# Shaping a minibinder against a Bacillales nucleotidyltransferase domain

The starting design is an 88-residue minibinder that lays its first strand alongside a strand of the target and rests its first and third helices against the neighboring surface. The target is a polymerase beta nucleotidyltransferase domain-containing protein from Bacillales.

Target: MDLNSADREQILSFLKKIIVETLHDQSVKVYLFGSWARKEEKRTSDIDIALSADSAIPISKWVELRERIEESPLPYRVDLVDLSKADQAMKEKVKKEGILWND

Starting design: QSYMYSKYSKEEEEIFRLFLKDVKRIAKILPPTAFAIAVAILALKYKLSEEVYDNVADIIKKLLASKVNPERTNRLARLFRDYLKRNQ

Computed backbone of the complex, before any changes:
């Protein structure tokens, strides 16, 4: 699949697969938020992802996520945010516009 | 140039990545007991925080799962933690 010419749903489906597969053994909720969730993204817009977990996500999972995303053919930057470390403004933004990816 | 806002700094993630590279290399050459102790020594060398020790113990178990039975993998993960307690 050539992601440089992919539509938004193809881009999001590809990223969702990486994140959900990597975190499958973790009790974590994965949300799309930001401009992509609002369908207001531009070609330069980062894809914003929030992770909500009851227990700490292991450092090895963060390392794996970084590697898989950076090695992927995705033509967009991806921002992953651990909601347990996010400020209240960020938590409210995700609550307001977040789209759950792994239910 | 993706960005991650985890509880871990970029430096902590990079140190852990280098640590894991060494762990996977020695897993190929050391028998299970020596491997568990060597991982503890590497954790001390890289000055890993105690908060990541459970994750390292799980990685030891996963890397040994094809080599030894589950009861021994659990004992070796405990050996890893006991060595760290004695030497930090």
């Amino acid at each position: 699949m050539d992601l440089n010419s992919a539509d938004r749903e193809q881009i999001l489906s590809f990223l969702k697969k990486i994140i959900v597969e990597t975190l499958h053994d973790q009790s974590v909720k994965v949300y799309l938020f930001g401009s992509w969730a609002r369908k207001e993204e531009k070609r330069t817009s980062d894809i914003d992802i929030a992770l909500s977990a009851d227990s700490a996500i292991p450092i090895s999972k963060w390392v794996e996520l970084r590697e898989r995303i950076e090695e992927s053919p995705l033509p967009y930057r991806v921002d992953l945010v651990d909601l347990s470390k996010a400020d209240q403004a960020m938590k409210e933004k995700v609550k307001k516009e977040g789209i759950l990816w792994n239910d | 140039q993706s960005y991650m806002y985890s509880k871990y700094s970029k430096e902590e993630e990079e140190i852990f990545r280098l640590f894991l590279k060494d762990v996977k290399r020695i897993a190929k050459i050391l028998p299970p007991t020596a491997f568990a102790i060597a991982v503890a020594i590497l954790a001390l060398k890289y000055k890993l925080s105690e908060e990541v020790y459970d994750n390292v113990a799980d990685i030891i178990k996963k890397l040994l799962a094809s080599k030894v039975n589950p009861e021994r993998t659990n004992r070796l993960a405990r050996l890893f933690r006991d060595y760290l307690k004695r030497n930090q």

Binder Y3 and Y5 make backbone hydrogen bonds with target V78, L80 and D82. Binder M4, Y8, E13 and F16 face the target helix carrying I59, W62, V63 and R66.

All structures and binding effects here are computed, not measured. Each mutant is made from the best design so far, the incumbent, and compared with it.

## 1. L20K

Q: Binder L20, in the first helix, only grazes target S60. What does lysine do here?

A: The calculation strongly disfavors it. No reliable complex emerges, perhaps because a charge is costly where leucine helps the binder's helices pack.

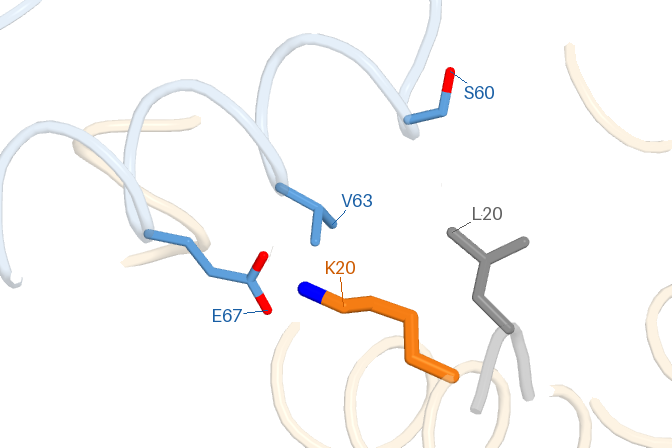
L20K overlaid on the incumbent's pose near target S60, V63 and E67, with the old side chain gray, the new orange and target residues blue. Only one of the repeated predictions is pictured each time, with dashes for its possible hydrogen bonds; the discussion ignores those that don't recur across predictions.

## 2. S6T

Q: Binder S6, just past the strand, touches target W62. Does an added methyl group matter?

A: The modelled interface improves greatly, and S6T is carried forward. T6 still meets W62, while the strand shifts, releasing target V78 and reaching target R66, A86 and D87. The branched side chain may steady the loop, though its own contacts do not explain the gain.

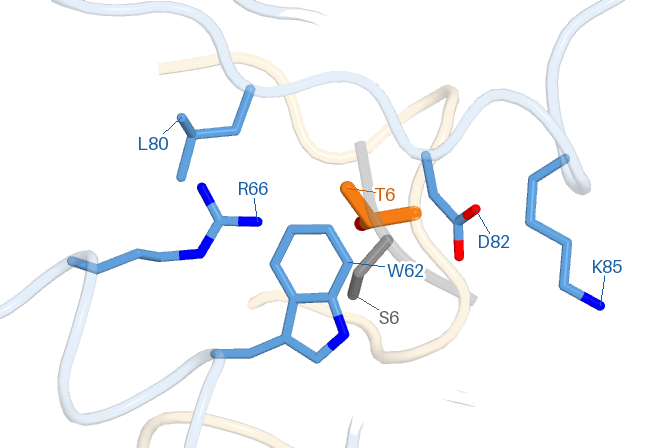
S6T with target W62, R66, L80, D82 and K85.

## 3. F16V

Q: Binder F16, in the first helix, covers target I59, S60 and V63. How does valine compare?

A: It is much less likely to bind, by the model. V16 keeps I59 and V63 but loses S60, and the strand reverts to its starting contacts. Valine probably covers too little of this patch.

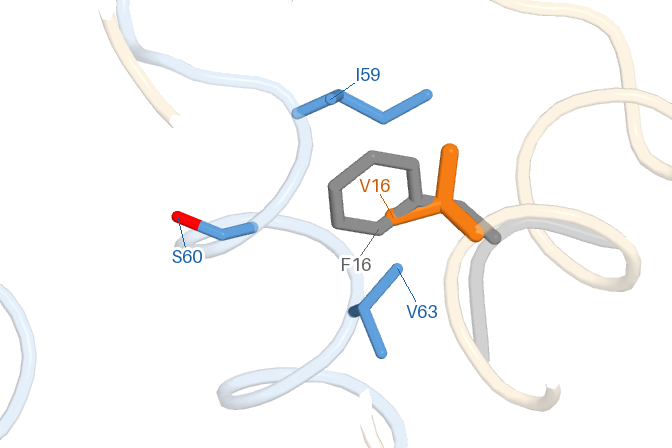
F16V with target I59, S60 and V63.

## 4. S2V

Q: Binder S2, early in the strand, only brushes target R66, D79 and L80. What follows from valine?

A: The predicted effect is positive, and the incumbent becomes S2V/S6T. V2 nestles against target I69, E70 and L80, and its backbone hydrogen-bonds to R66. Binder Q1 and Y3 pair with target V78, while binder Y5 leaves target A86 and D87. Nonpolar packing plausibly anchors this end of the strand.

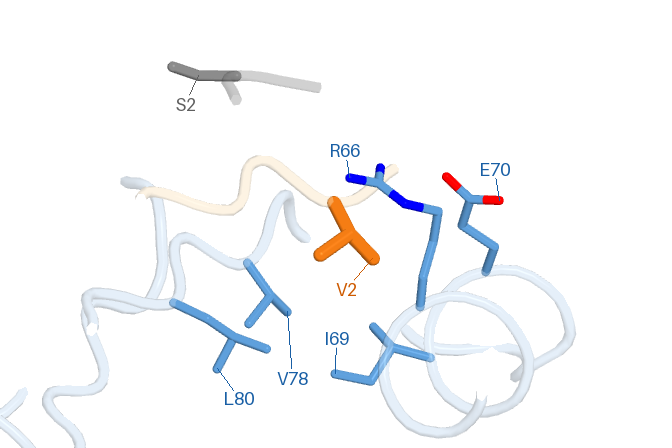
S2V, with the old binder overlaid on the new pose, beside target R66, I69, E70, V78 and L80.

## 5. Y8R

Q: Binder Y8, in the loop after the strand, leans on target I59 and W62. What happens with arginine?

A: The modelled interface deteriorates sharply, leaving no dependable placement. A flexible, charged side chain probably suits these nonpolar partners less than a ring does.

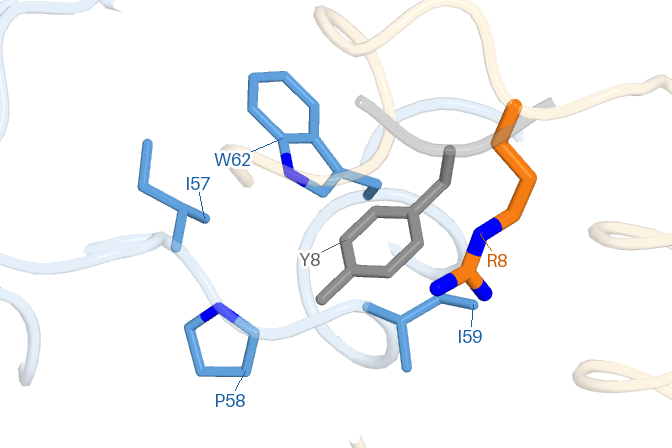
Y8R overlaid on the incumbent's pose, with target I57, P58, I59 and W62.

## 6. E12W

Q: Binder E12, in the first helix, scarcely reaches target I59. How does a large aromatic residue fare?

A: Tryptophan is heavily disfavored by the calculation, which finds no convincing complex. Crowding is possible, but glutamate's faint contact offers little explanation.

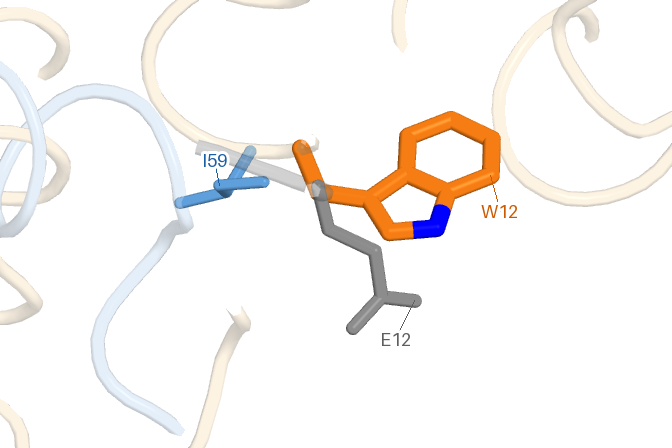
E12W overlaid on the incumbent's pose, with target I59.

## 7. E12R

Q: Suppose the same E12, at the fringe of target I59, becomes arginine. What then?

A: The predicted effect is strongly negative, again without a trustworthy pose. Both replacements add bulk and remove a negative charge, so either change could be responsible.

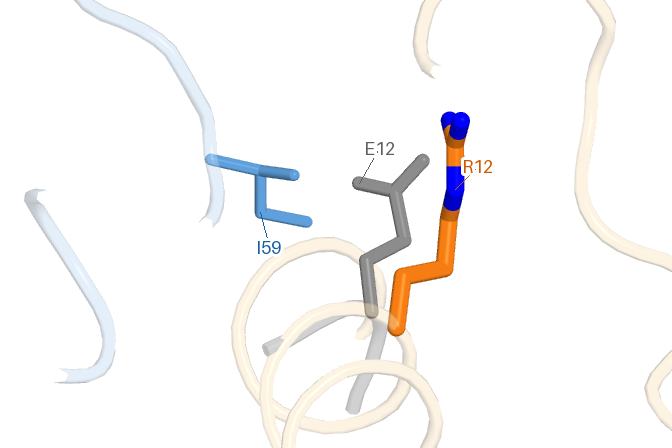
E12R overlaid on the incumbent's pose, with target I59.

## 8. M4V

Q: Binder M4 extends from the strand to target W62, L65, R66 and L80. What does a shorter, branched residue do?

A: The model rates this mutant far less likely to bind. V4 retains the other partners but misses L65, and binder K10 leaves target R66. Methionine's length seems to fill the space between the target's helix and strand.

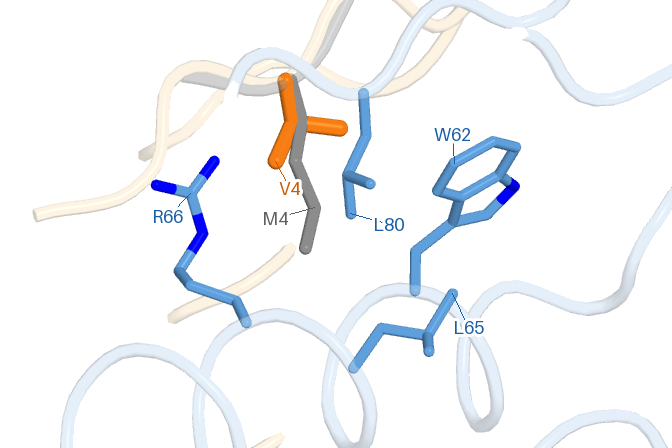
M4V with target W62, L65, R66 and L80.

## 9. F16E

Q: Return to binder F16, over target I59, S60 and V63. What if it becomes glutamate?

A: The modelled interface deteriorates severely, and the binder cannot be placed with confidence. Together with F16V, this suggests that the patch needs broad, nonpolar cover.

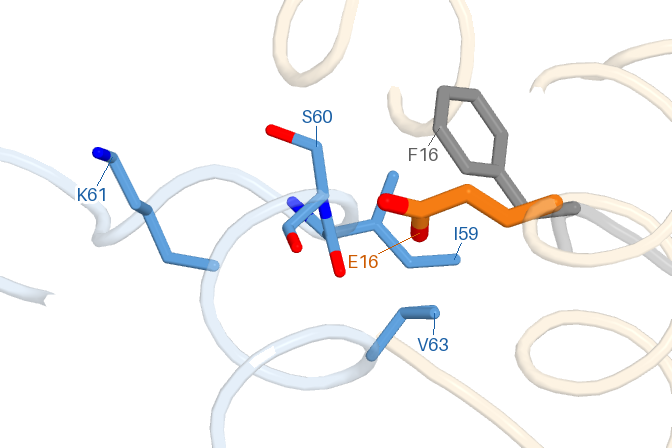
F16E overlaid on the incumbent's pose, with target I59, S60, K61 and V63.

## 10. V2F

Q: Binder V2 touches target I69, E70 and L80, with a backbone hydrogen bond to R66. How does phenylalanine compare?

A: The calculation disfavors it by a wide margin. F2 contacts target R66, I69, V78 and L80, but binder Q1 unpairs from V78 and binder M4 loses target L65. The ring may push the strand out of its seat.

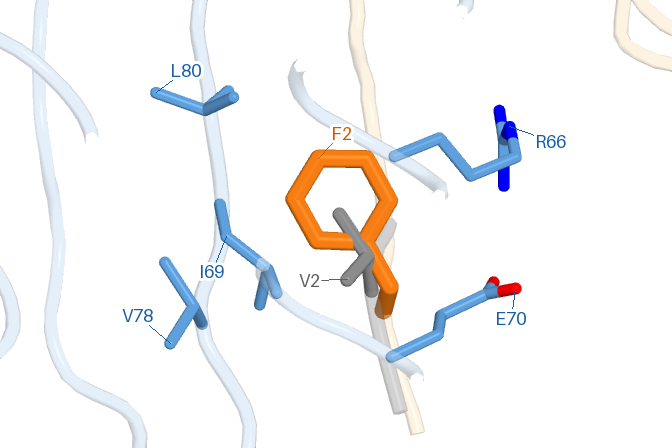
V2F with target R66, I69, E70, V78 and L80.

## 11. E13I

Q: Binder E13, in the first helix, touches target V63 and forms a salt bridge with target R66. What comes of isoleucine?

A: The modelled interface improves, making S2V/S6T/E13I the incumbent. I13 lies against target W62 and V63, and binder E14 takes over the salt bridge. The added nonpolar contact apparently outweighs losing V2's hydrogen bond to R66 and M4's contact with target L65.

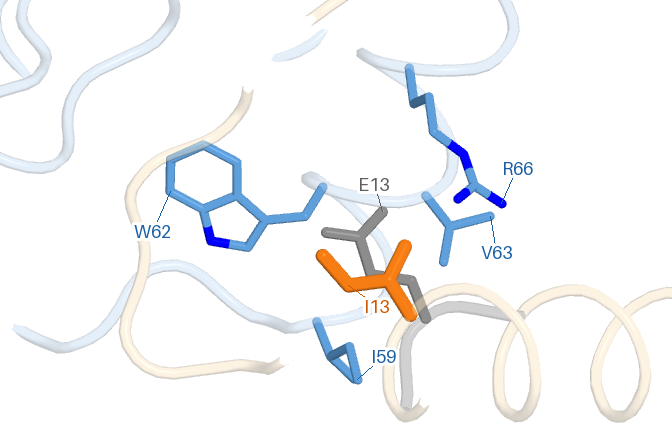
E13I with target I59, W62, V63 and R66.

## 12. Y8M

Q: Binder Y8 still rests on target I59 and W62. What is the effect of nonpolar methionine?

A: Binding becomes far less likely, by the model, and no credible pose is found. Since arginine fares similarly, the site probably depends on tyrosine's flat ring, beyond simple hydrophobicity.

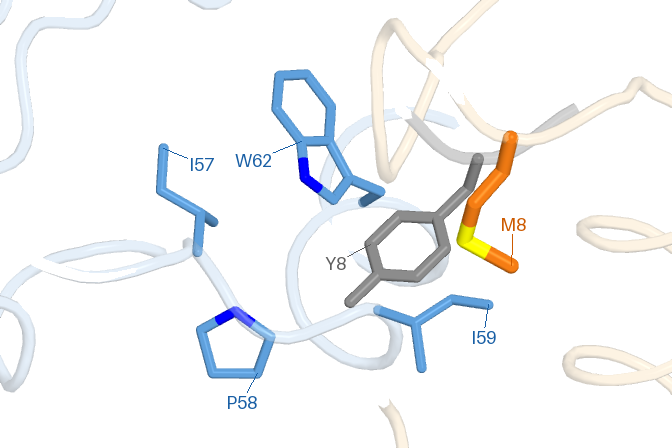
Y8M overlaid on the incumbent's pose, with target I57, P58, I59 and W62.

## 13. I13W

Q: Binder I13 sits against target W62 and V63. What does tryptophan bring?

A: Its predicted effect is large and negative. W13 gives up both partners for target I59 and R66, which suggests it is too bulky for isoleucine's niche.

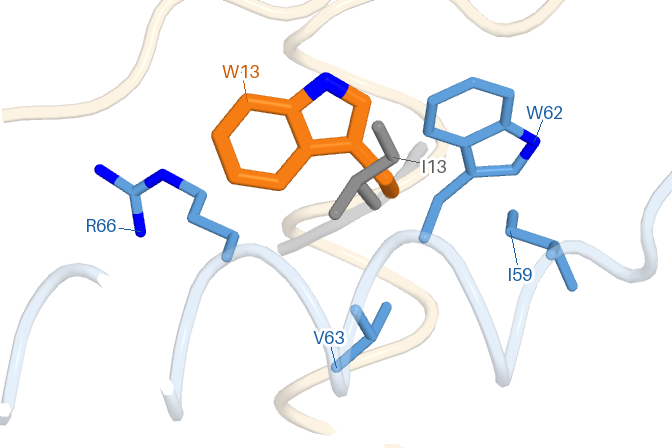
I13W with target I59, W62, V63 and R66.

## 14. Y3A

Q: Binder Y3 pairs through its backbone with target V78 and L80 and also touches target D79. What if it is trimmed to alanine?

A: The calculation is essentially indifferent, so the incumbent stays. A3 keeps the pairing, while binder Y5 shifts from target K85 to D79. The backbone appears to do the work at position 3.

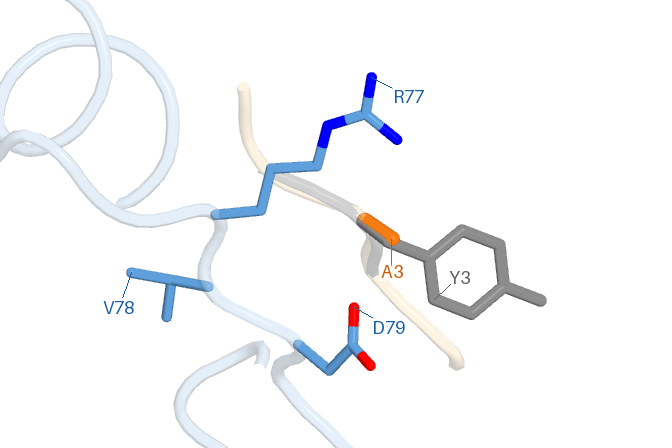
Y3A with target R77, V78 and D79.

## 15. Y5I

Q: Binder Y5 pairs with target L80 and D82, touches V81 and K85, and hydrogen-bonds to K85's backbone. How does isoleucine fare?

A: The predicted effect is neutral, and Y5 is retained. I5 loses only the hydrogen bond to K85, so the pairing and packing seem sufficient.

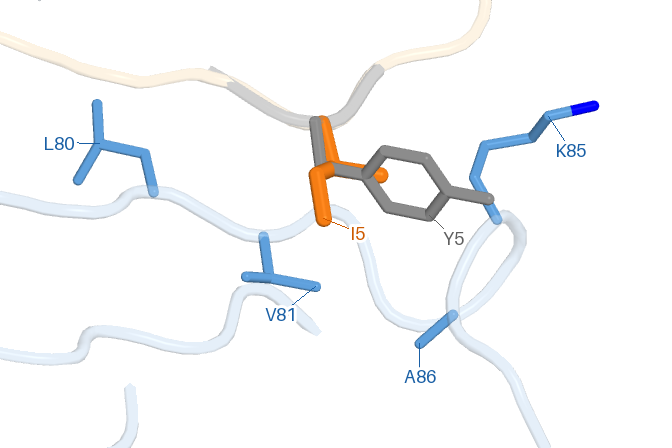
Y5I with target L80, V81, K85 and A86.

## 16. Y3T

Q: Consider binder Y3 again, paired with target V78 and L80 and touching D79. What does threonine, common in strands, change?

A: The mutant is about as likely to bind, by the model, and is not adopted. Pairing persists, binder Y5 again trades target K85 for D79, and binder I13 loses target W62. As with alanine, the side chain seems to matter little.

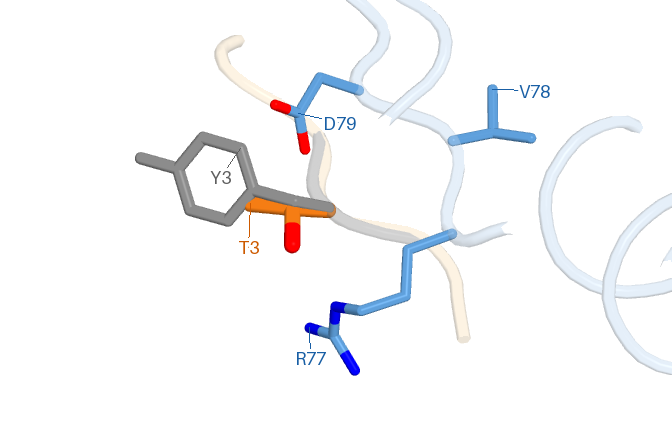
Y3T with target R77, V78 and D79.

## 17. V2W

Q: Binder V2 now contacts target R66, I69, E70 and L80. What happens with tryptophan?

A: It is disfavored by the calculation. W2 keeps R66 and E70 and gains a hydrogen bond to E70, but loses I69 and L80. Like phenylalanine, it probably fits this recess less well than compact valine.

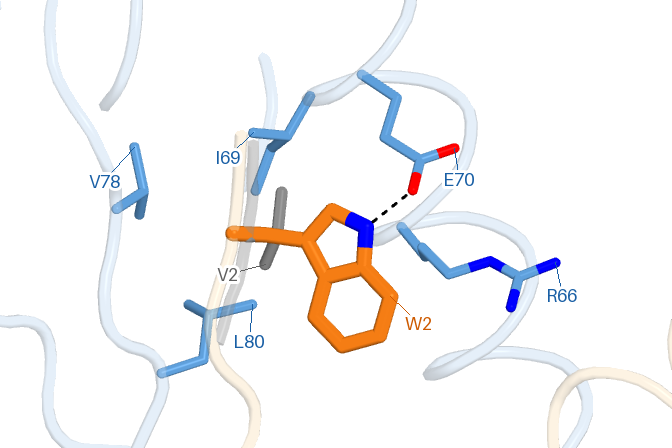
V2W with target R66, I69, E70, V78 and L80.

## What this target wants from a binder

The best design is S2V/S6T/E13I, strongly favored over the start by the calculation and with a confidently predicted interface.

Final design: QVYMYTKYSKEEIEIFRLFLKDVKRIAKILPPTAFAIAVAILALKYKLSEEVYDNVADIIKKLLASKVNPERTNRLARLFRDYLKRNQ

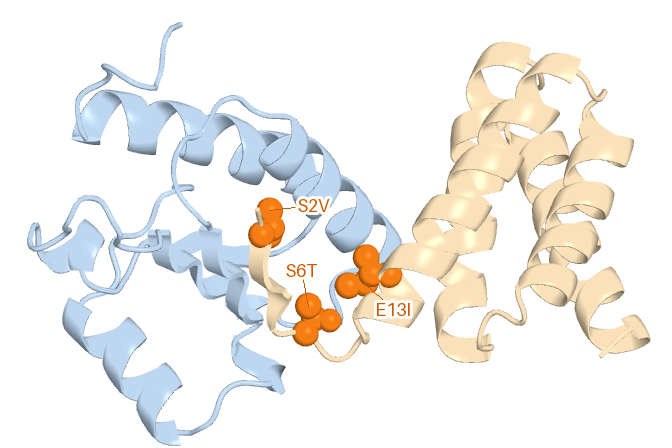
The final complex, with the target pale blue, the binder pale orange and the S2V/S6T/E13I side chains as orange spheres.

The predictions favor a binder strand paired with target V78, L80 and D82. Along it they prefer compact valine at position 2 and long methionine at 4, followed by threonine at 6. Position 3 tolerates alanine or threonine, and position 5 isoleucine, with the pairing intact.

Over target I59, W62 and V63, they favor well-fitted, largely nonpolar cover: aromatic rings at binder positions 8 and 16, and isoleucine at 13. In the final model, binder E14 and K62 also form salt bridges with target R66 and D25, respectively, and binder N55 hydrogen-bonds to target I59 and S60, though no mutant tests these positions.

The substitutions to avoid, by the model, are large rings at binder position 2, tryptophan at 13, shortening M4 or F16 to valine, removing Y8's ring, glutamate at 16, lysine at 20, and tryptophan or arginine in place of E12.